Reshaping a nanobody interface against HypA

The starting design is a nanobody modeled against HypA, a nickel metallochaperone for hydrogenase maturation, from an unclassified Gemmatimonadota bacterium. Its CDR2 and CDR3 loops lie against a target helix, with CDR3 and the framework extending to the loop and strand that follow. All structures here are computed, so read every effect on binding as a prediction, not a measurement.

Target sequence: MHELSIALEISRLAEERLGRGGLQDLVTVGLEVGNDSGVEAHNLQFCLEALLAPPFRARPLMQLVEGDALRITFLEVDDEHSDDRAA

Starting nanobody: QVQLVESGGGLVQAGGSLRLSCAASGYPVSLLNMGWFRQAPGKEREGVAAMNSSGSLLLYADSVKGRFTISRDKGKNTVYLQMDSLKPEDTATYYCAAWESSLTAPPEFQWGQGTQVTVSS

A model of the two together, with the target as the first chain:
């Protein structure tokens, strides 16, 4: 269950960064997930997939690293269809 | 390619119960993440409940926690949503979805056609 709380926080931070309506244009959430972070990567993956399910068209992309890191490394957007409000 | 058919929707009074079924064919539910989503008129589709392929994780939207239960019967290749203590705000078209997780590829969601749930006050 703590992976769900983390996934919700990631989604909220992404939305805060991108601005109102910005999740509609989100394609990828890049993440670093450390092997000592206390997070099971497959569980976090499932939670994010569920939260970013259609009508959103985004996916998580995780880089597994050593240490306790757990952070958003990048957000990829598709600006052909929208106003990019994160800039 | 998995095919999903929802059933069990209908008209129910507030405080009542319904059980939705999602019959899957063409692929075992034990290899799929499964979820229930809903969409009310004029609103965005939202996740209601989900279960990962092993059945070890269950997710619920805060608005339904404690009232709705996702479950499955692997022998019938079917996923259920038990909905108790229904409220008018639960009125929506309910969709079943299935997908596989991958750390390297985006998920492809398969959707049912939906079943209508209407909760009257």
């Amino acid at each position: 269950m703590h992976e769900l709380s983390i996934a919700l926080e990631i989604s909220r931070l992404a939305e805060e960064r991108l601005g109102r309506g910005g999740l509609q244009d989100l394609v990828t959430v890049g993440l670093e997930v450390g092997n000592d972070s206390g997070v099971e990567a497959h569980n976090l993956q499932f939670c994010l997939e569920a939260l970013l399910a259609p009508p959103f068209r985004a996916r998580p992309l995780m880089q597994l690293v050593e240490g306790d890191a757990l952070r958003i490394t990048f957000l990829e957007v598709d600006d052909e269809h929208s106003d990019d409000r994160a800039a | 390619q998995v095919q999903l058919v929802e059933s069990g929707g209908g008209l129910v009074q507030a405080g009542g119960s319904l059980r939705l079924s999602c019959a899957a064919s063409g692929y075992p539910v034990s290899l799929l993440n499964m979820g229930w989503f809903r969409q009310a008129p004029g609103k965005e589709r939202e996740g209601v409940a989900a279960m990962n392929s092993s059945g070890s994780l269950l997710l619920y939207a805060d608005s339904v926690k404690g009232r709705f239960t996702i479950s499955r019967d692997k022998g019938k290749n079917t996923v259920y949503l038990q909905m108790d203590s229904l409220k008018p705000e639960d009125t929506a078209t309910y969709y079943c979805a299935a997908w596989e997780s991958s750390l390297t590829a985006p998920p492809e969601f398969q959707w049912g056609q939906g079943t209508q749930v209407t909760v009257s006050s």

Numbering runs sequentially along each chain, and residues are the nanobody's unless marked as the target's. Asn33, Ala50, Asn52, Leu57, Leu59 and Trp99 surround target Phe46, while Phe37, Phe109 and Trp111 cover target Ala53 and Pro54. Each candidate is built from and compared with the template, the best design up to that point.

The first candidate combines Trp99Tyr, Ser102Thr and Pro106Glu. Trp99 lies against target Phe46, Glu49 and Ala50 and hydrogen-bonds to that glutamate, Ser102 makes a backbone hydrogen bond with target Gln45, and Pro106 rests on target Arg59. It ranks far worse, with no reliable placement. Shrinking the central tryptophan is one plausible cause.

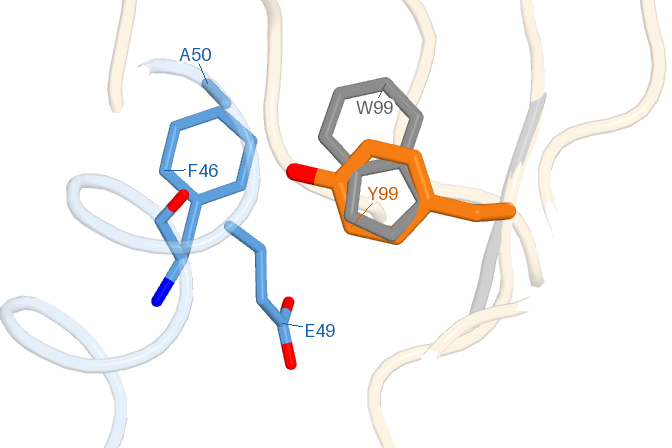
Trp99Tyr overlaid on the earlier pose near target Phe46, Glu49 and Ala50, with the old side chain gray, the new one orange and target residues blue. These views use one predicted model apiece and draw its polar contacts as dashes; the text counts only contacts that most of the models share.

Next come Leu59Tyr, Pro106Ile and Pro107Lys. Leu59 contacts target Leu4, Phe46 and Cys47, Pro106 meets target Arg59, and Pro107 grazes target Glu49 and Arg59. The calculation strongly disfavors this set and leaves its pose uncertain. Tyrosine may crowd the hydrophobic patch, or losing both prolines may loosen CDR3.

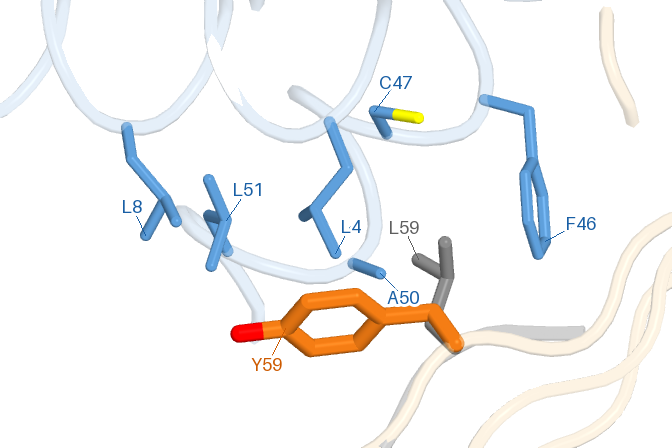
Leu59Tyr overlaid on the earlier pose near target Leu4, Phe46 and Cys47.

Asn33Val, Leu58Phe and Ser101Leu replace a CDR1 contact with target Phe46, a residue without a lasting contact, and a hydrogen bond to target Glu49, respectively. The candidate ranks far worse. Its pose is unresolved, but leucine cannot reproduce the serine's side-chain hydrogen bonding, which may contribute.

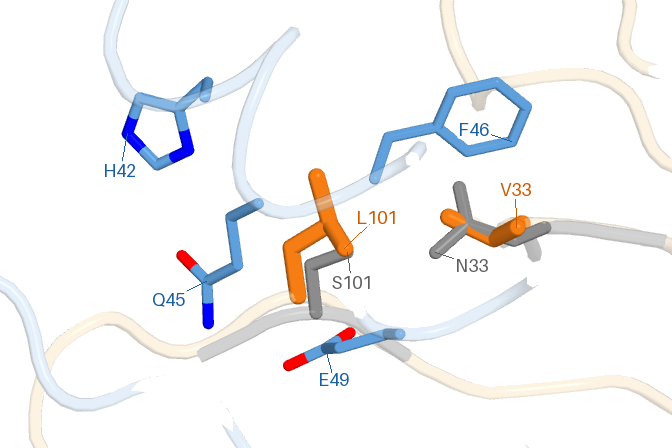
Ser101Leu and Asn33Val near target Gln45, Phe46 and Glu49.

Ala105Arg changes a residue that only brushes target Arg59, and Phe109Leu changes the ring over target Ala53 and Pro54. The pair ranks worse, without a dependable pose. Leucine offers less surface, and the added arginine might repel the target's.

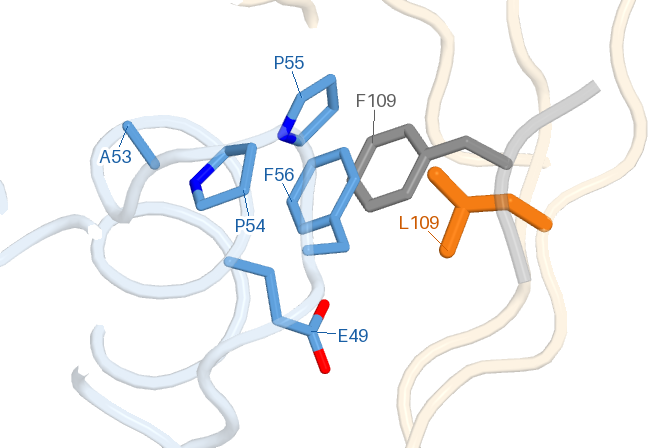
Phe109Leu near target Ala53 and Pro54.

Another candidate joins Trp99Tyr, on the target helix, with Thr104Ser and Phe109Trp. Thr104 has a backbone hydrogen bond with target Arg59, and Phe109 covers target Ala53 and Pro54. This is disfavored by the calculation, and no clear pose emerges. Suspicion again falls on losing Trp99, though that change is not isolated.

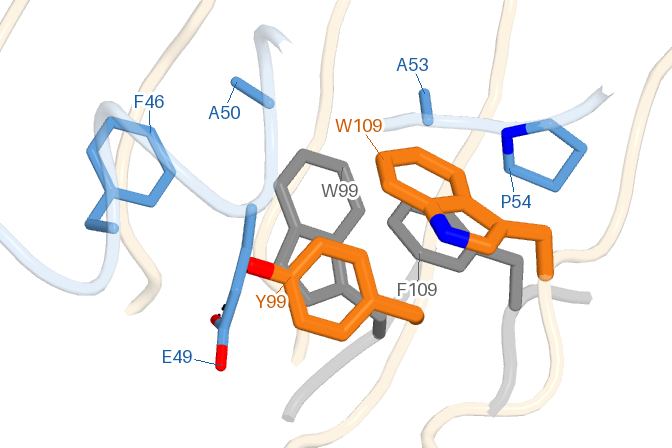
Phe109Trp and Trp99Tyr near target Phe46, Glu49, Ala53 and Pro54.

Leu57Ile alters a contact with target Asn43 and Phe46, while Thr104Asp alters the residue bonded to target Arg59. The ranking is essentially unchanged, so the template stays. Ile57 keeps both neighbors, and Asp104 only skims target Arg59 and Leu61, suggesting that the lost bond is dispensable.

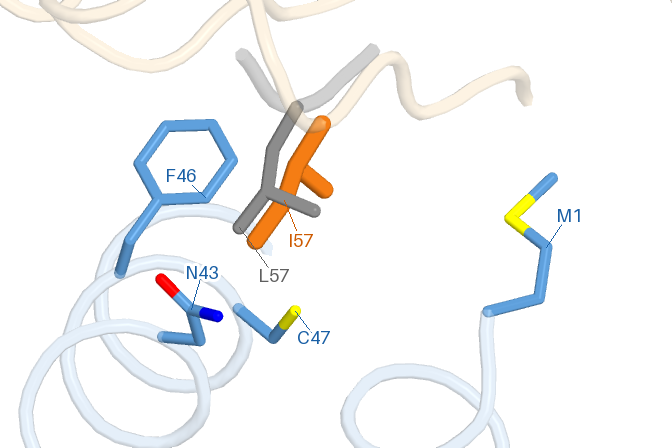
Leu57Ile near target Asn43 and Phe46.

Leu57Tyr, beside target Asn43 and Phe46, is tried with Leu58Ala, which has no regular partner, and Ser101Phe, at the bond to target Glu49. The result ranks far worse and cannot be placed reliably. Both candidates that put a bulky hydrophobe at 101 fare badly, hinting that it should stay small and polar.

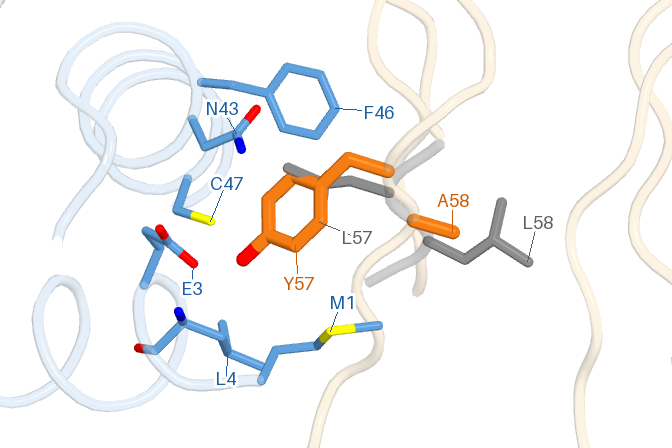
Leu57Tyr and Leu58Ala near target Asn43, Phe46 and Cys47.

Trp99Thr replaces the ring spanning target Phe46, Glu49 and Ala50, and Pro107Asn replaces a light contact with target Glu49 and Arg59. The calculation heavily disfavors the pair. The pose is uncertain, but threonine would probably leave much of the tryptophan's space empty.

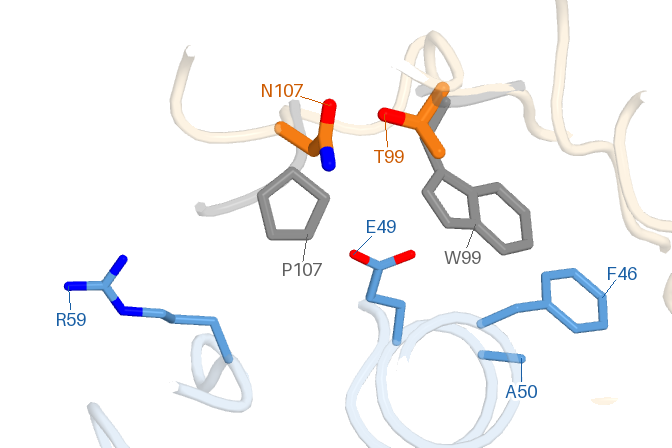
Trp99Thr and Pro107Asn overlaid on the earlier pose near target Phe46, Glu49 and Arg59.

Leu57Phe, next to target Asn43 and Phe46, is paired with Phe109Arg, over target Ala53 and Pro54. This ranks worse, with no trustworthy pose. A charged side chain seems a poor match for that nonpolar alanine and proline.

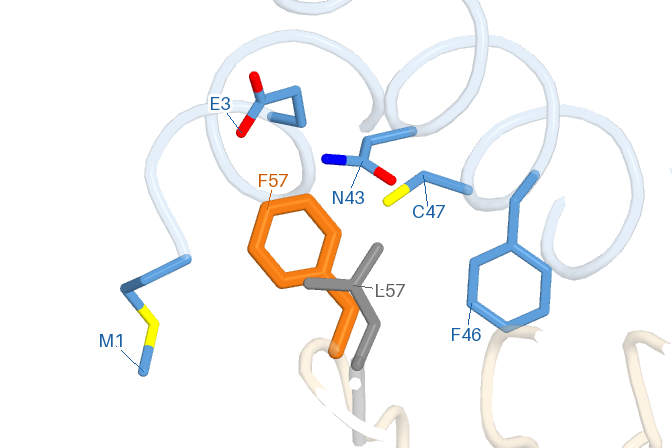
Leu57Phe near target Asn43, Phe46 and Cys47.

Leu59Ile reshapes the contact with target Leu4, Phe46 and Cys47, and Phe109Trp enlarges the ring on target Ala53 and Pro54. The candidate ranks far better, and both changes enter the template. Ile59 retains the same partners, while Trp109 also reaches target Glu49. Better hydrophobic fit could explain the gain, from either change or both. Trp109 appeared earlier in a disfavored set, so its companions evidently matter.

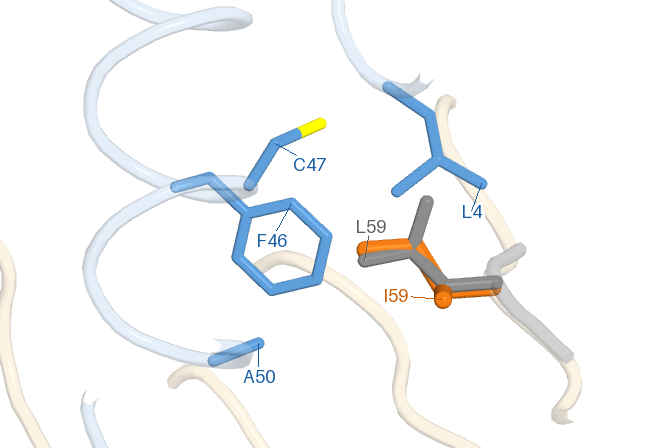
Leu59Ile near target Leu4, Phe46 and Cys47.

On this template come Leu57Phe, Glu100Val and Pro106Tyr. Leu57 touches target Asn43 and Phe46, Glu100 has no consistent partner, and Pro106 sits against target Arg59. The set is favored by the calculation and carried forward. Phe57 adds target Cys47, Tyr106 meets target Ala58 and Arg59, Val100 still has no regular contact, and Leu103 loses target His42. The two rings probably help by covering more surface, which also makes Arg109 the likelier problem in the earlier Leu57Phe pair.

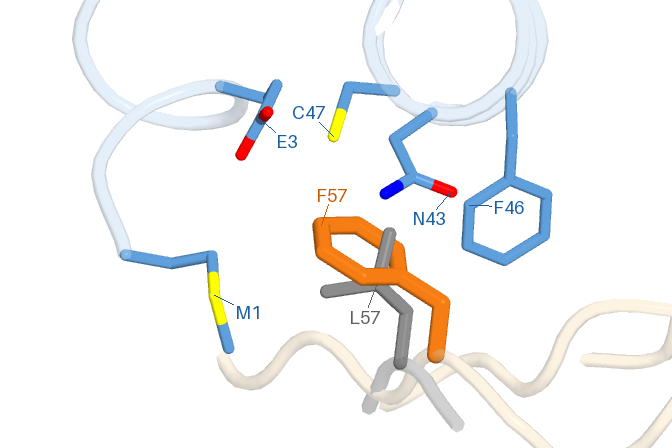
Leu57Phe near target Asn43, Phe46 and Cys47.

Leu103Ile and Ala105Lys change CDR3 residues that touch target Gln45 and graze target Arg59, respectively. This ranks better and becomes the template. Ile103 makes a backbone hydrogen bond with target Arg59, while Lys105 remains peripheral. Tyr106 trades its contact with target Arg59 for target Pro54 and Phe56 and hydrogen-bonds to the backbone of target Leu52. The benefit may therefore be indirect, through reseating the loop.

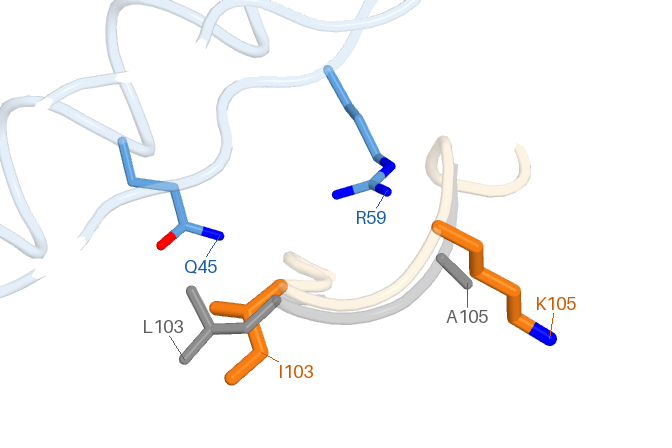
Leu103Ile and Ala105Lys near target Gln45 and Arg59.

Thr104Ala, now only lightly touching target Arg59, is combined with Tyr106Asn. Tyr106 lies along target Pro54, Phe56, Arg57 and Ala58 and bonds to the backbone of target Leu52 and Phe56. The pair ranks worse. Ala104 stays marginal, Asn106 hydrogen-bonds to target Arg59 and the backbone of target Arg57, and Ser102 loses its bond to target Gln45. The new polar contacts apparently cannot replace the ring's coverage.

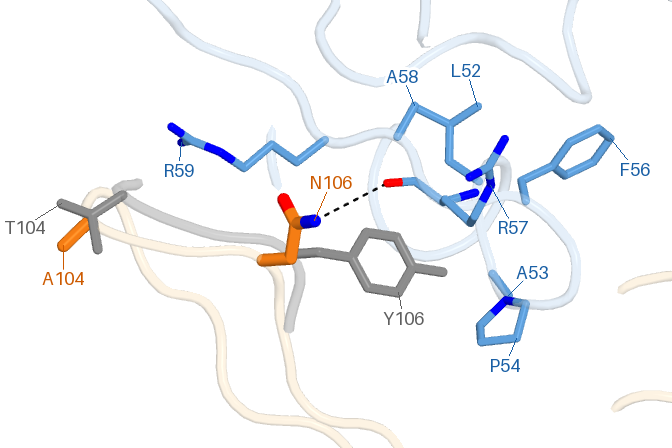
Tyr106Asn and Thr104Ala near target Leu52, Phe56, Arg57 and Arg59.

Phe57Met replaces a ring touching target Met1, Asn43, Phe46 and Cys47, and Pro107Lys replaces a contact with target Glu49. The calculation disfavors this by a wide margin. Met57 misses target Met1, Lys107 only brushes target Arg59, and Ile59 loses target Cys47. Ile103 loses its bond to target Arg59 and Tyr106 its bond to target Leu52, so both loops seem less well seated.

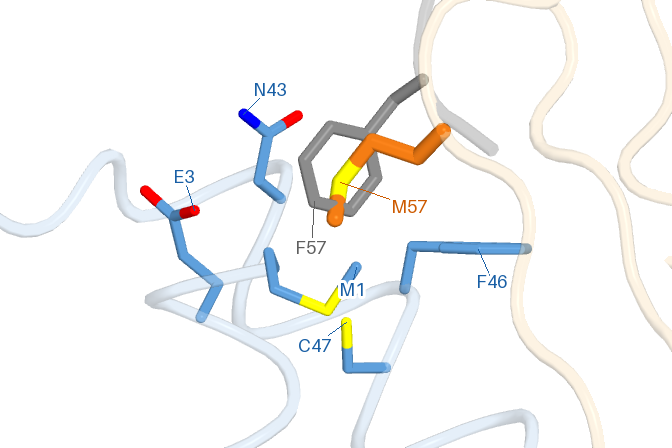
Phe57Met near target Met1, Asn43, Phe46 and Cys47.

Phe57Met, at the same patch, is then paired with Thr104Asn, at the fringe by target Arg59. This ranks worse. Met57 keeps the ring's partners, and Asn104 touches target Leu61 and bonds to target Arg59 and Met62 through backbone atoms. However, the same Ile103 and Tyr106 bonds disappear, so the new contacts may come at the expense of more useful ones.

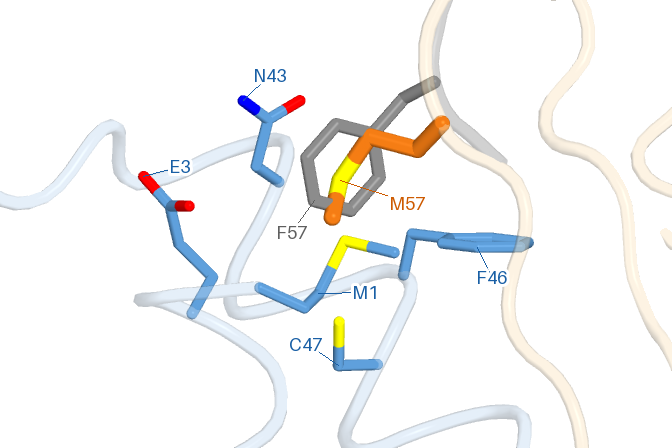
Phe57Met near target Met1, Phe46 and Cys47.

Thr104Glu, Tyr106Met and Pro107Arg alter the slight contact with target Arg59, the ring along the target loop, and the contact with target Glu49. The candidate is disfavored by the calculation. The pose moves, Met106 meets target Glu49 and Arg59, and neither new charged residue finds a stable partner. Losing the ring and proline probably unseats CDR3.

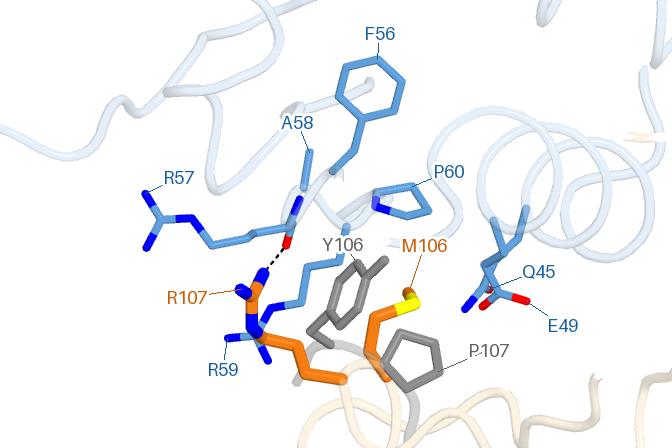
Tyr106Met and Pro107Arg near target Glu49, Phe56 and Arg59.

Phe57Leu and Tyr106Gln replace the rings by target Phe46 and along the target loop. Together they rank far worse. Leu57 and Ile59 both lose target Cys47, although Ile59 gains target Met1, and Gln106 holds only target Arg57, by contact and a backbone bond. Reduced coverage at both sites is the likely cost.

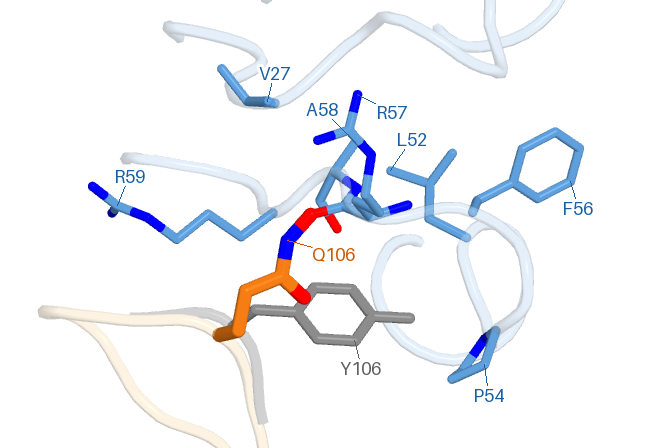
Tyr106Gln near target Leu52, Phe56 and Arg57.

Tyr106Phe removes the hydroxyl from the residue bonded to the backbone of target Leu52 and Phe56, and Pro107Lys changes the neighbor of target Glu49. The pair ranks worse. Phe106 touches target Ala58 and Arg59 without those bonds, Lys107 finds no lasting partner, and Ser102 loses its bond to target Gln45. Either the hydroxyl or the proline could account for this.

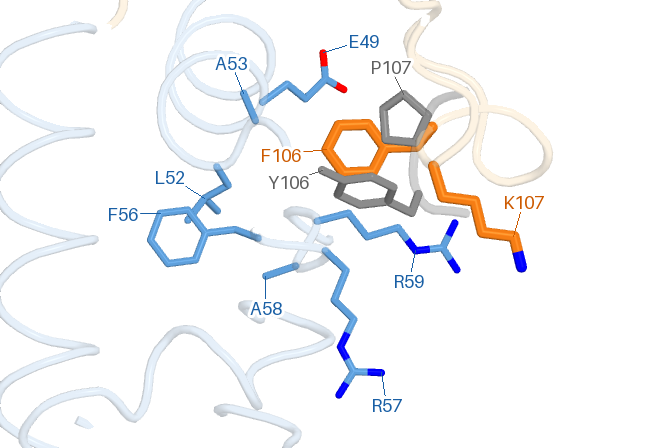
Tyr106Phe and Pro107Lys near target Glu49, Leu52, Ala58 and Arg59.

Met51Ile, Ser102Tyr and Tyr106Trp change a faint contact with target Phe46, backbone bonds with target Gln45 and Glu49, and the ring along the target loop. The candidate ranks about level and is not kept. Ile51 remains marginal and Tyr102 merely grazes target Gln45. Trp106 contacts target Val27, Ala58 and Arg59 and bonds to the backbone of target Val27 and Arg57, so another large ring able to hydrogen-bond seems workable.

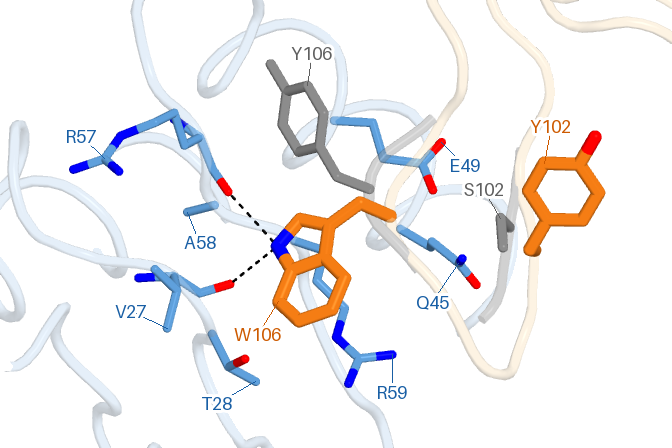
Tyr106Trp and Ser102Tyr near target Val27, Gln45, Arg57 and Arg59.

The best design overall carries Leu57Phe, Leu59Ile, Glu100Val, Leu103Ile, Ala105Lys, Pro106Tyr and Phe109Trp. It ranks far better than the start, and its interface is modeled with confidence.

Final nanobody: QVQLVESGGGLVQAGGSLRLSCAASGYPVSLLNMGWFRQAPGKEREGVAAMNSSGSFLIYADSVKGRFTISRDKGKNTVYLQMDSLKPEDTATYYCAAWVSSITKYPEWQWGQGTQVTVSS

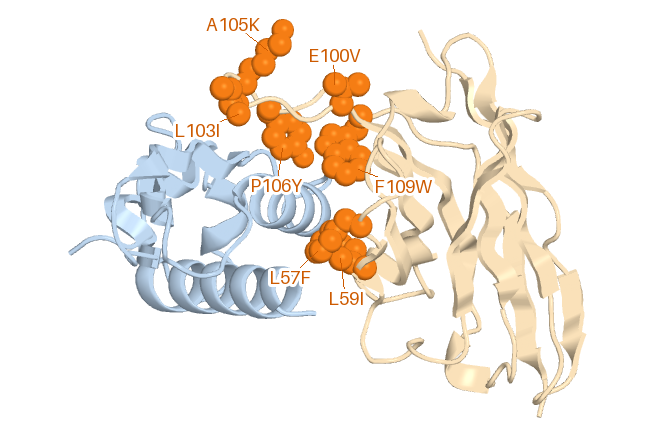
The final complex, with the target pale blue, the nanobody pale orange and side chains that differ from the start as orange spheres.

The predictions favor hydrophobic coverage of target Phe46 and Cys47 by an aromatic Phe57 and a branched Ile59. They favor Trp99 across the helix, a small polar Ser101 bonding to target Glu49, and Trp109 over target Ala53 and Pro54. Position 106 does best with a large ring that can hydrogen-bond to the target backbone, probably supported by Ile103 and Pro107.

Since changes always come in groups, these individual preferences are inferences. The calculations argue against shrinking Trp99, putting bulky hydrophobes at 101, leucine or arginine at 109, replacing Pro107, or exchanging the rings at 57 and 106 for smaller or more flexible side chains.